Side-chain replacements in a minibinder against a bacterial DUF4178 domain-containing protein

The site on this bacterial DUF4178 domain-containing protein posed a mixed chemical problem. Its strands and loops placed acidic side chains beside leucines and phenylalanines, so a binder had to cover nonpolar surface without stripping water from charges it could not pair. The starting design, a 94-residue minibinder, met this surface mainly with its first helix.

Target sequence: MNVEEFRKNIKIDSRIIADNREFAVEEIIKFRLDDGSFYMKCFLSDGFVLADDLGSNSFVLVREVDNNIQQPFPETLEYDGKQFNFLFDAHAVAEEVQGREIFKKGEGEKYWDYESEDGSYLSLGINDGSDERQDFYGKMIKDVEIL

Starting binder sequence: GEEEELILNAALKRRVKRNLRRVENAAKKLREVIAAGEPDGEAHIQGKRAYIRETLAESQRVIDDIRARGFTDDAADLQAKLEAKEREVAPLLN

Modelled complex:
Amino acid sequence: MNVEEFRKNIKIDSRIIADNREFAVEEIIKFRLDDGSFYMKCFLSDGFVLADDLGSNSFVLVREVDNNIQQPFPETLEYDGKQFNFLFDAHAVAEEVQGREIFKKGEGEKYWDYESEDGSYLSLGINDGSDERQDFYGKMIKDVEIL
Amino acid sequence: GEEEELILNAALKRRVKRNLRRVENAAKKLREVIAAGEPDGEAHIQGKRAYIRETLAESQRVIDDIRARGFTDDAADLQAKLEAKEREVAPLLN
């Protein structure tokens, strides 16, 4: 299904298929970007995270990782044997939160996203309040299914 | 609704900006491949050229959609950026 359909139908405890794997949805966050648009971030079973991208009509499926990448973040970096190129940065605030409340309403983050030629995706994030790193690694996917 | 159109417009503008960044990244890689002069590099060169052309074409289509939706100032700004990027990469595409 596309991002518009996903946003309309996604609920806590939904079962979804992403990357040929089934997950339960444990938390749903509507993140408001500074430009007034938003994206949906879903915390899934097994420690996975799904985020949508309305403009590209696509998703990323990722897990949290540790790394030694320090600011200022470079235009290119190597991670997991792959070269990543900077794609964009953004700031967003959790506007609506449902479920486990891993993020709380009003929490903000700044993040820098990178991609590799093989569709791998890396997001380097800093929490507004705590300054703690929240970094995610996985891949871009074109489609999800809600069961 | 008017709010839904503003949200979509912001997302479409972001898609164009990301695509122009992807073109820049692919152009850097293409220059490296050309400079390396590898015997089997022609397929890689043509692949990168095709990717750049398609990404520029998609960017134009998204700008046209932004304009058709009535966001003419945004479309003009992005059009100028697209044309600047096209000029920058033209030598690589022949």

All structures and binding outcomes described here were predicted computationally, and none was measured. Each variant was built on the best design so far, and its replacements were carried forward only where stated.

1. I7V+R22H changed two positions on helix 1 of the binder. Ile7 had rested against target Ser37 and Phe38, while Arg22 had touched target Leu87 and formed a salt bridge with Glu115. With this pair, predicted binding came out far weaker than for the starting design. No reliable bound arrangement emerged. A smaller nonpolar contact, a lost charge pair or both could have been responsible.

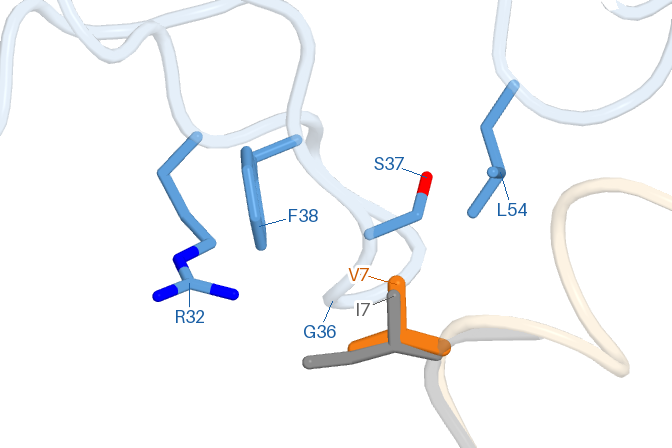
I7V is overlaid on the earlier design's pose near target Ser37 and Phe38, with the old side chain gray, the new one orange and target residues blue. These views use one predicted model apiece and draw its polar contacts as dashes; the text follows the consensus of the predictions, so the two can differ.

2. A11L+K29R replaced the binder's Ala11, which sat against target Leu54, and Lys29, which only grazed target Glu117 from farther along helix 1. If both went ahead, the prediction ran, the starting design would be much the better binder. The variant could not be placed with confidence. Crowding at position 11 seemed the likelier cause, although the replacements were not separated.

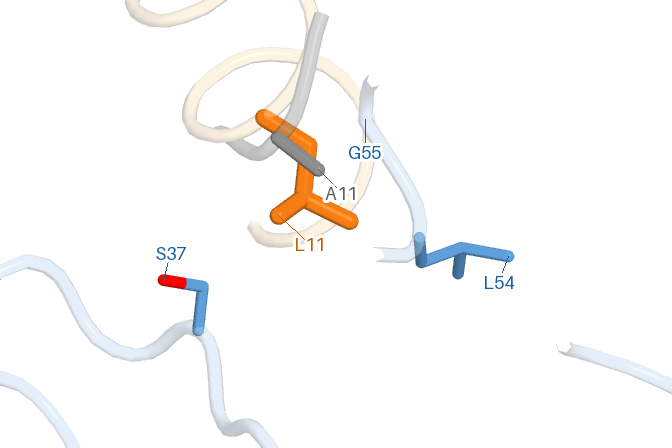
A11L is shown with target Ser37, Leu54 and Gly55.

3. R14I removed a helix 1 arginine that made a salt bridge with target Asp35 and a hydrogen bond to Ser37. This variant was expected to show weaker binding than the starting design. Its position on the target was uncertain, but isoleucine can make neither polar interaction, which probably explained the decline.

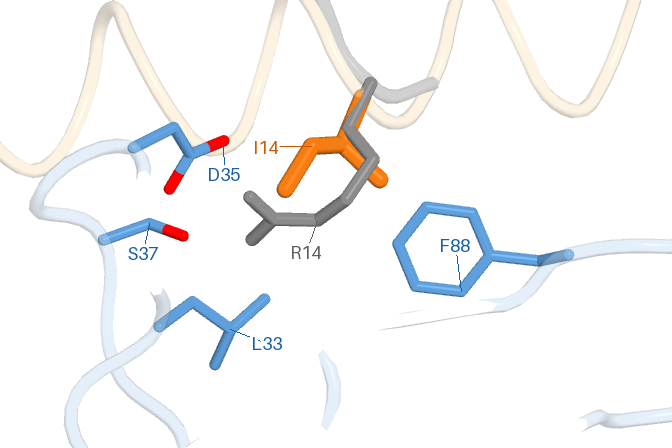
R14I is shown with target Leu33, Asp35, Ser37 and Phe88.

4. L8K put lysine early in helix 1, where leucine had leaned on target Leu54. This replacement tended to leave modelled binding alone and was not kept. Lys8 still touched Leu54 and added a salt bridge with target Glu4, while binder Ala10 lost contact with target Asp35. The hydrocarbon part of lysine apparently stood in for leucine, with no net benefit from the new charge pair.

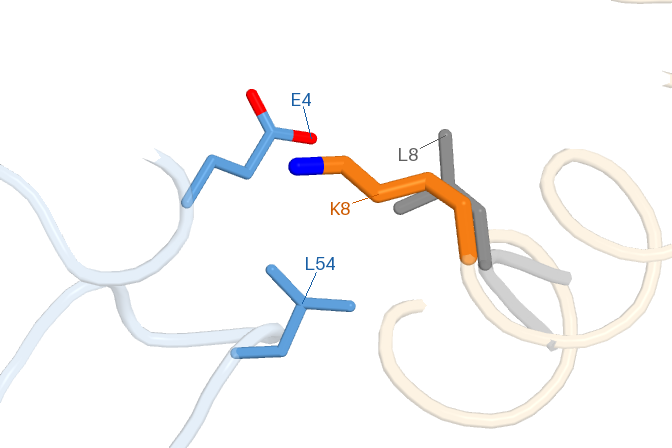
L8K is shown with target Glu4 and Leu54.

5. N25Q lengthened a helix 1 residue that lay against target Asn85 and hydrogen-bonded to the backbone of Phe86. With glutamine, computed binding came out far weaker than for the starting design. The complex was too uncertain to inspect. A backbone partner has little freedom to move, so the extra methylene may have pushed the amide out of position.

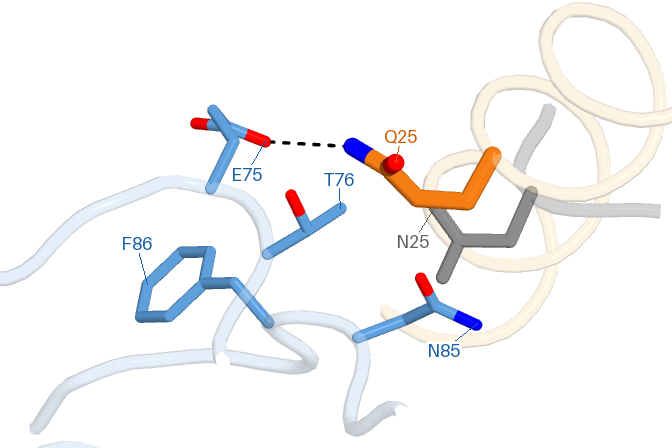
N25Q is shown with target Glu75, Asn85 and Phe86.

6. A11T+R21E altered the alanine beside target Leu54 and a helix 1 arginine with several partners. Arg21 had paired with target Glu75, lain across Phe86 and Leu87, and hydrogen-bonded to the Phe86 backbone. If these replacements were made, the starting design was predicted to remain the better binder. No dependable pose resulted. Glutamate facing Glu75 plausibly caused repulsion, and the branched threonine may also have fitted poorly.

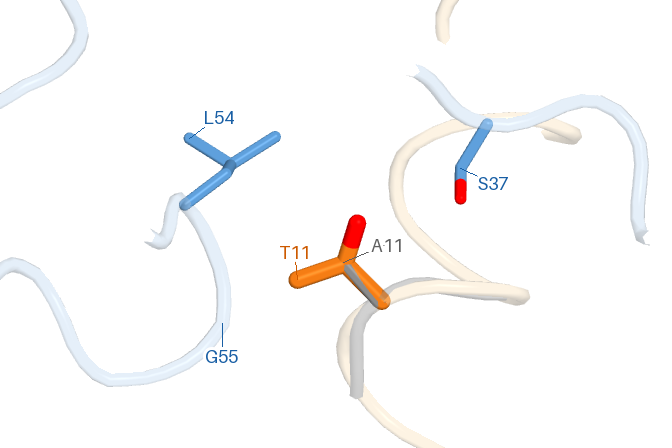
A11T is overlaid on the earlier design's pose near target Ser37, Leu54 and Gly55.

7. A11R exchanged only the binder's methyl group beside target Leu54 for a long, charged side chain. The variant was expected to bind far more weakly than the starting design. Its contacts could not be trusted, but the result agreed with the leucine and threonine variants in suggesting little room at position 11.

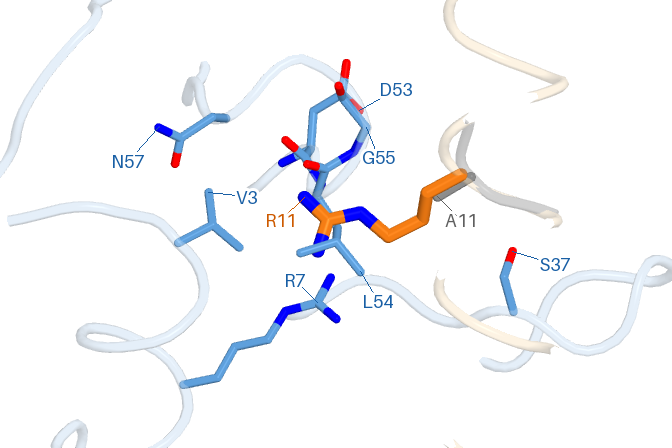
A11R is overlaid on the earlier design's pose near target Ser37, Asp53, Leu54 and Gly55.

8. R18D+K29H replaced the binder's Arg18, which paired with target Asp53 and covered Leu87 and Phe88, along with Lys29 at the fringe near target Glu117. The combination tended to worsen predicted binding, and it yielded no convincing complex. Placing a negative charge opposite Asp53 was the likely liability, though an effect of His29 could not be excluded.

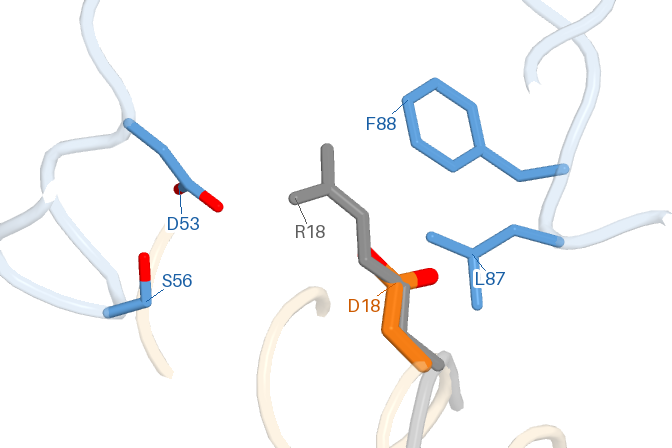
R18D is shown with target Asp53, Leu87 and Phe88.

9. R14E+R22L replaced the binder arginines paired with target Asp35 and Glu115, respectively. With both changes, modelled binding came out weaker than for the starting design. How the variant sat remained unresolved. Glu14 presumably repelled Asp35, and Leu22, even if it reached target Leu87, had no charge to offer Glu115.

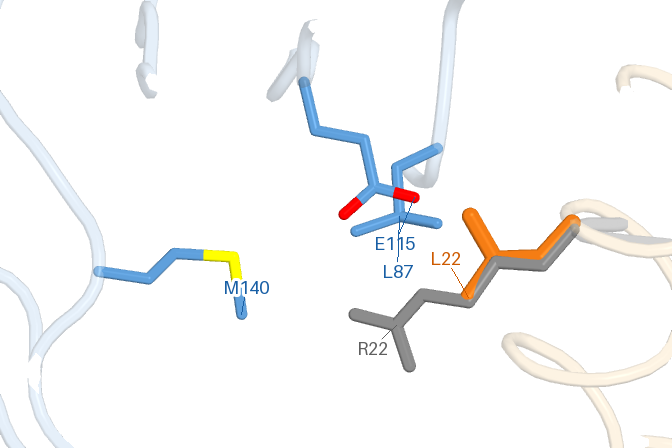
R22L is overlaid on the earlier design's pose near target Leu87, Glu115 and Met140.

10. R18K changed the kind of positive group facing target Asp53, Leu87 and Phe88. If it went ahead, the starting design was predicted to be outperformed by a wide margin, and this variant became the best design so far. Lys18 kept the salt bridge and both nonpolar contacts, while binder Arg14 gained contact with target Phe88. The slimmer lysine may have fitted more easily, but such similar contacts did not fully explain so large a gain.

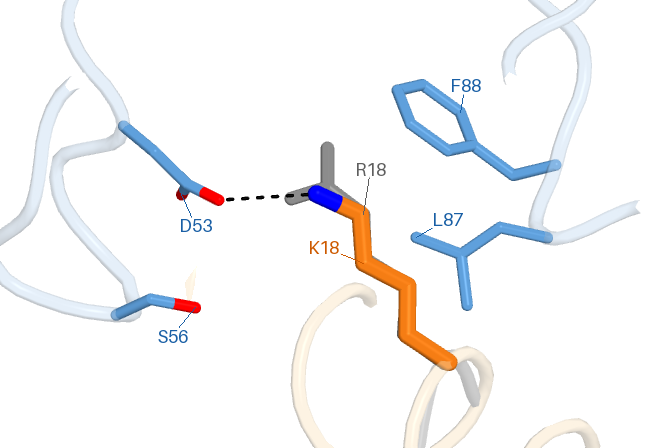
R18K is shown with target Asp53, Ser56, Leu87 and Phe88.

11. L8I swapped the binder leucine resting on target Leu54 for its isomer. This variant was expected to show weaker binding than the best design so far. Ile8 only brushed Leu54. Since lysine had preserved that contact, the position seemed to need reach, which isoleucine, branching close to the backbone, supplied less well.

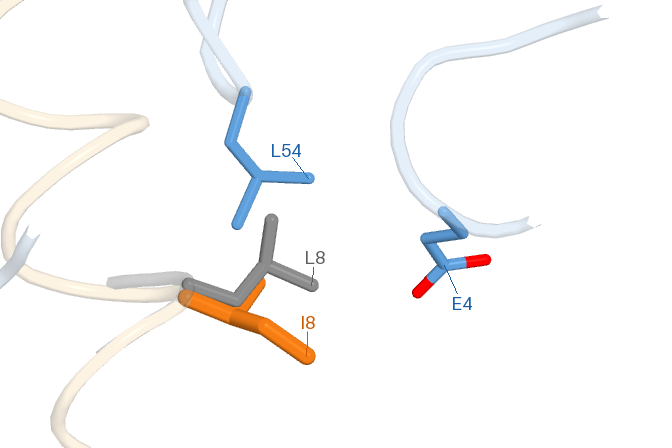
L8I is shown with target Glu4 and Leu54.

12. R21K+Y51K changed the binder arginine contacting target Glu75, Phe86 and Leu87, and a helix 2 tyrosine that scarcely reached target Glu115. The pair tended to improve computed binding, and both replacements were carried forward. Lys21 retained the salt bridge and the packing, whereas Lys51 made no persistent contact. Lysine may have suited position 21 better, or extra positive charge may have complemented the acidic surface, but neither replacement was tested alone.

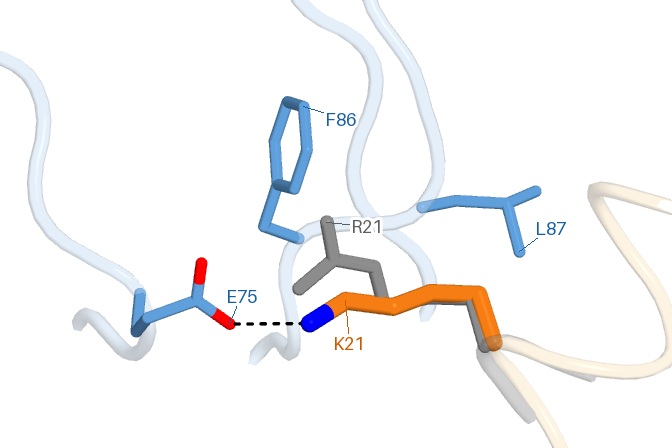
R21K is shown with target Glu75, Phe86 and Leu87.

13. K18L put a nonpolar side chain where the binder's lysine had paired with target Asp53 and touched Leu87 and Phe88. With leucine, predicted binding came out far weaker than for the best design so far. Leu18 kept both nonpolar contacts, but the salt bridge disappeared and binder Arg22 lost its contact with Leu87. Together with the aspartate variant, this suggested that position 18 needed positive charge as well as packing.

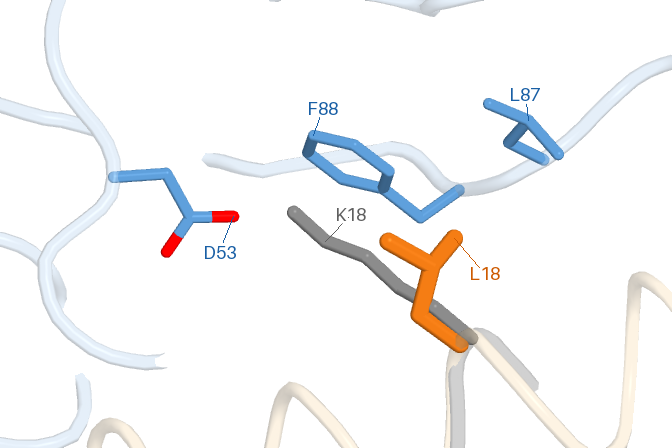
K18L is shown with target Asp53, Leu87 and Phe88.

14. R15H+K48L involved helices 1 and 2. Binder Arg15 had lain against target Gly55 and Ser56, hydrogen-bonding to the Gly55 backbone, and binder Lys48 had formed a salt bridge with target Glu117. If both changes were made, the best design so far was predicted to be outperformed, so both were kept. His15 stayed against the loop without the hydrogen bond, Leu48 hardly reached Glu117, and binder His44 gained a hydrogen bond to that glutamate. The new bond may have offset the lost salt bridge, but the gain could not be assigned to either replacement.

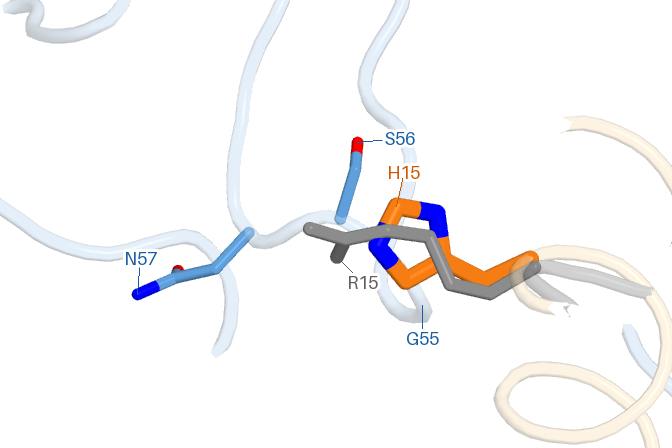
R15H is shown with target Gly55, Ser56 and Asn57.

15. H15F placed a larger, nonpolar ring where the binder's histidine met target Gly55 and Ser56. The variant was expected to bind on par with the best design so far and was not adopted. Phe15 touched the same residues, suggesting that this contact did not depend on histidine's polar atoms.

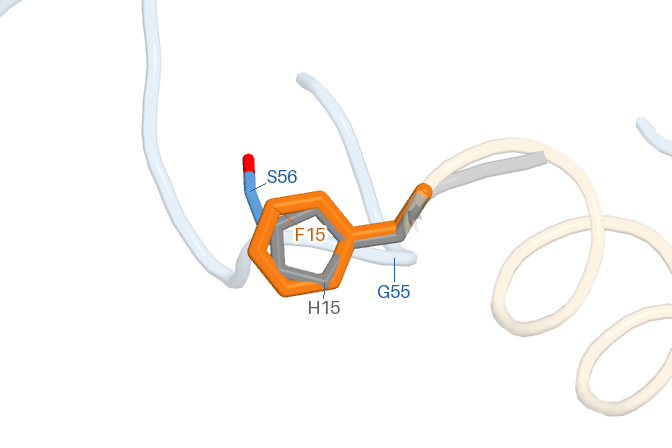
H15F is shown with target Gly55 and Ser56.

16. E5A trimmed a glutamate near the start of helix 1 that had no lasting contact with the target. The replacement tended to leave predicted binding unchanged and was set aside. Ala5 likewise found no partner. Binder Ile7 and Arg14 both lost their contacts with target Ser37, apparently at little cost.

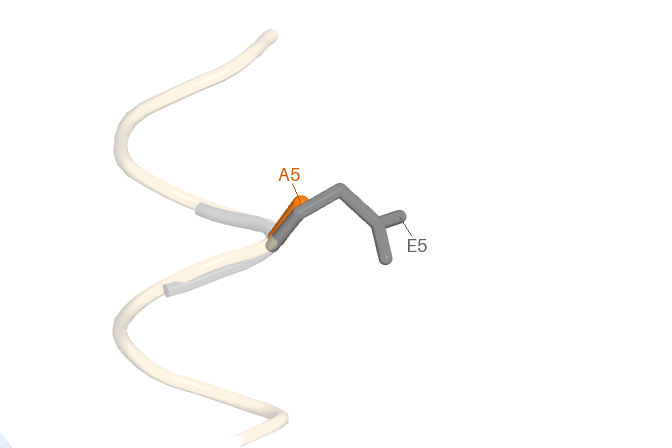
E5A is shown with no target residue close enough to be drawn.

17. H15E+E38G replaced the histidine beside target Gly55 and Ser56, and a binder loop glutamate with no regular target partner. With this pair, computed binding came out about equal to the best design so far, which was retained. Glu15 kept the loop contacts despite lying near the like charge of target Asp53, and binder Arg14 picked up contact with target Phe88. Position 15 appeared tolerant, although opposing effects could have cancelled.

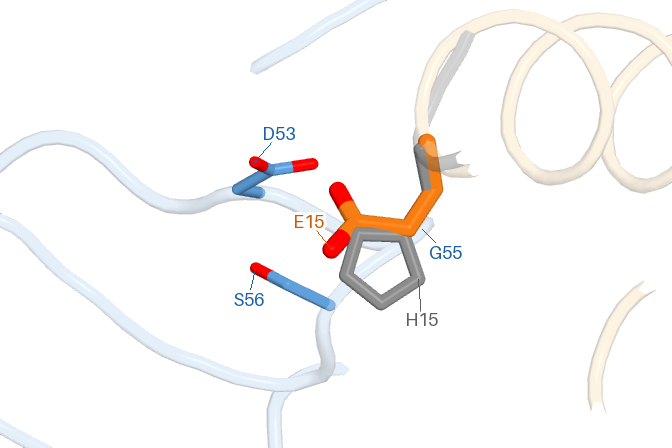
H15E is shown with target Asp53, Gly55 and Ser56.

The best design overall was variant 14, which carried R15H+R18K+R21K+K48L+Y51K. It was predicted to bind far better than the starting design, and its interface was modelled with confidence.

Final binder sequence: GEEEELILNAALKRHVKKNLKRVENAAKKLREVIAAGEPDGEAHIQGLRAKIRETLAESQRVIDDIRARGFTDDAADLQAKLEAKEREVAPLLN

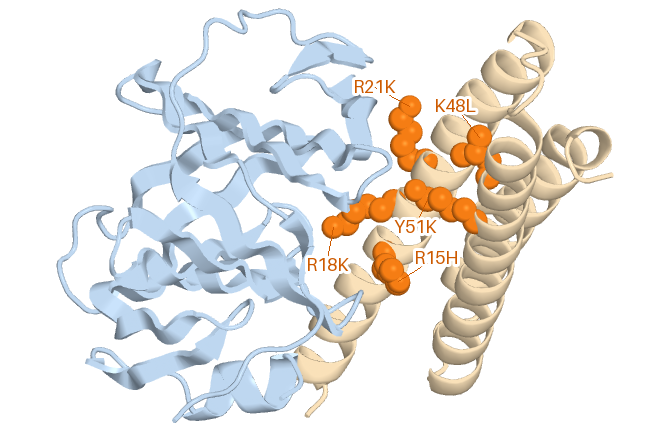
The whole final complex is shown with the target pale blue, the binder pale orange and the side chains that differ from the start as orange spheres.

The predictions favored a helix lined with side chains that combined a positive tip with a hydrocarbon stem. Binder Arg14, Lys18, Lys21 and Arg22 paired with target Asp35, Asp53, Glu75 and Glu115, respectively, and the last three also covered parts of the target's nonpolar stretch from Phe86 to Phe88. Lysine at position 18 was the only improvement traced to a single replacement. Around these charges, the predictions favored a small alanine at binder position 11, enough reach at 8 to meet target Leu54, and asparagine at 25 for the hydrogen bond to the target backbone. Binder Ile7 and Arg22 seemed worth keeping, though each was changed only in combination, and His44 on helix 2 supplied a partner for target Glu117.

Binder position 15 accepted varied chemistry, and position 5 did not need its glutamate. The predictions argued against added bulk at 11, a longer amide at 25, isoleucine at 8, and neutral or acidic side chains at 14 and 18. On the less direct evidence of paired replacements, they also argued against giving up the positive charge at 21 or 22.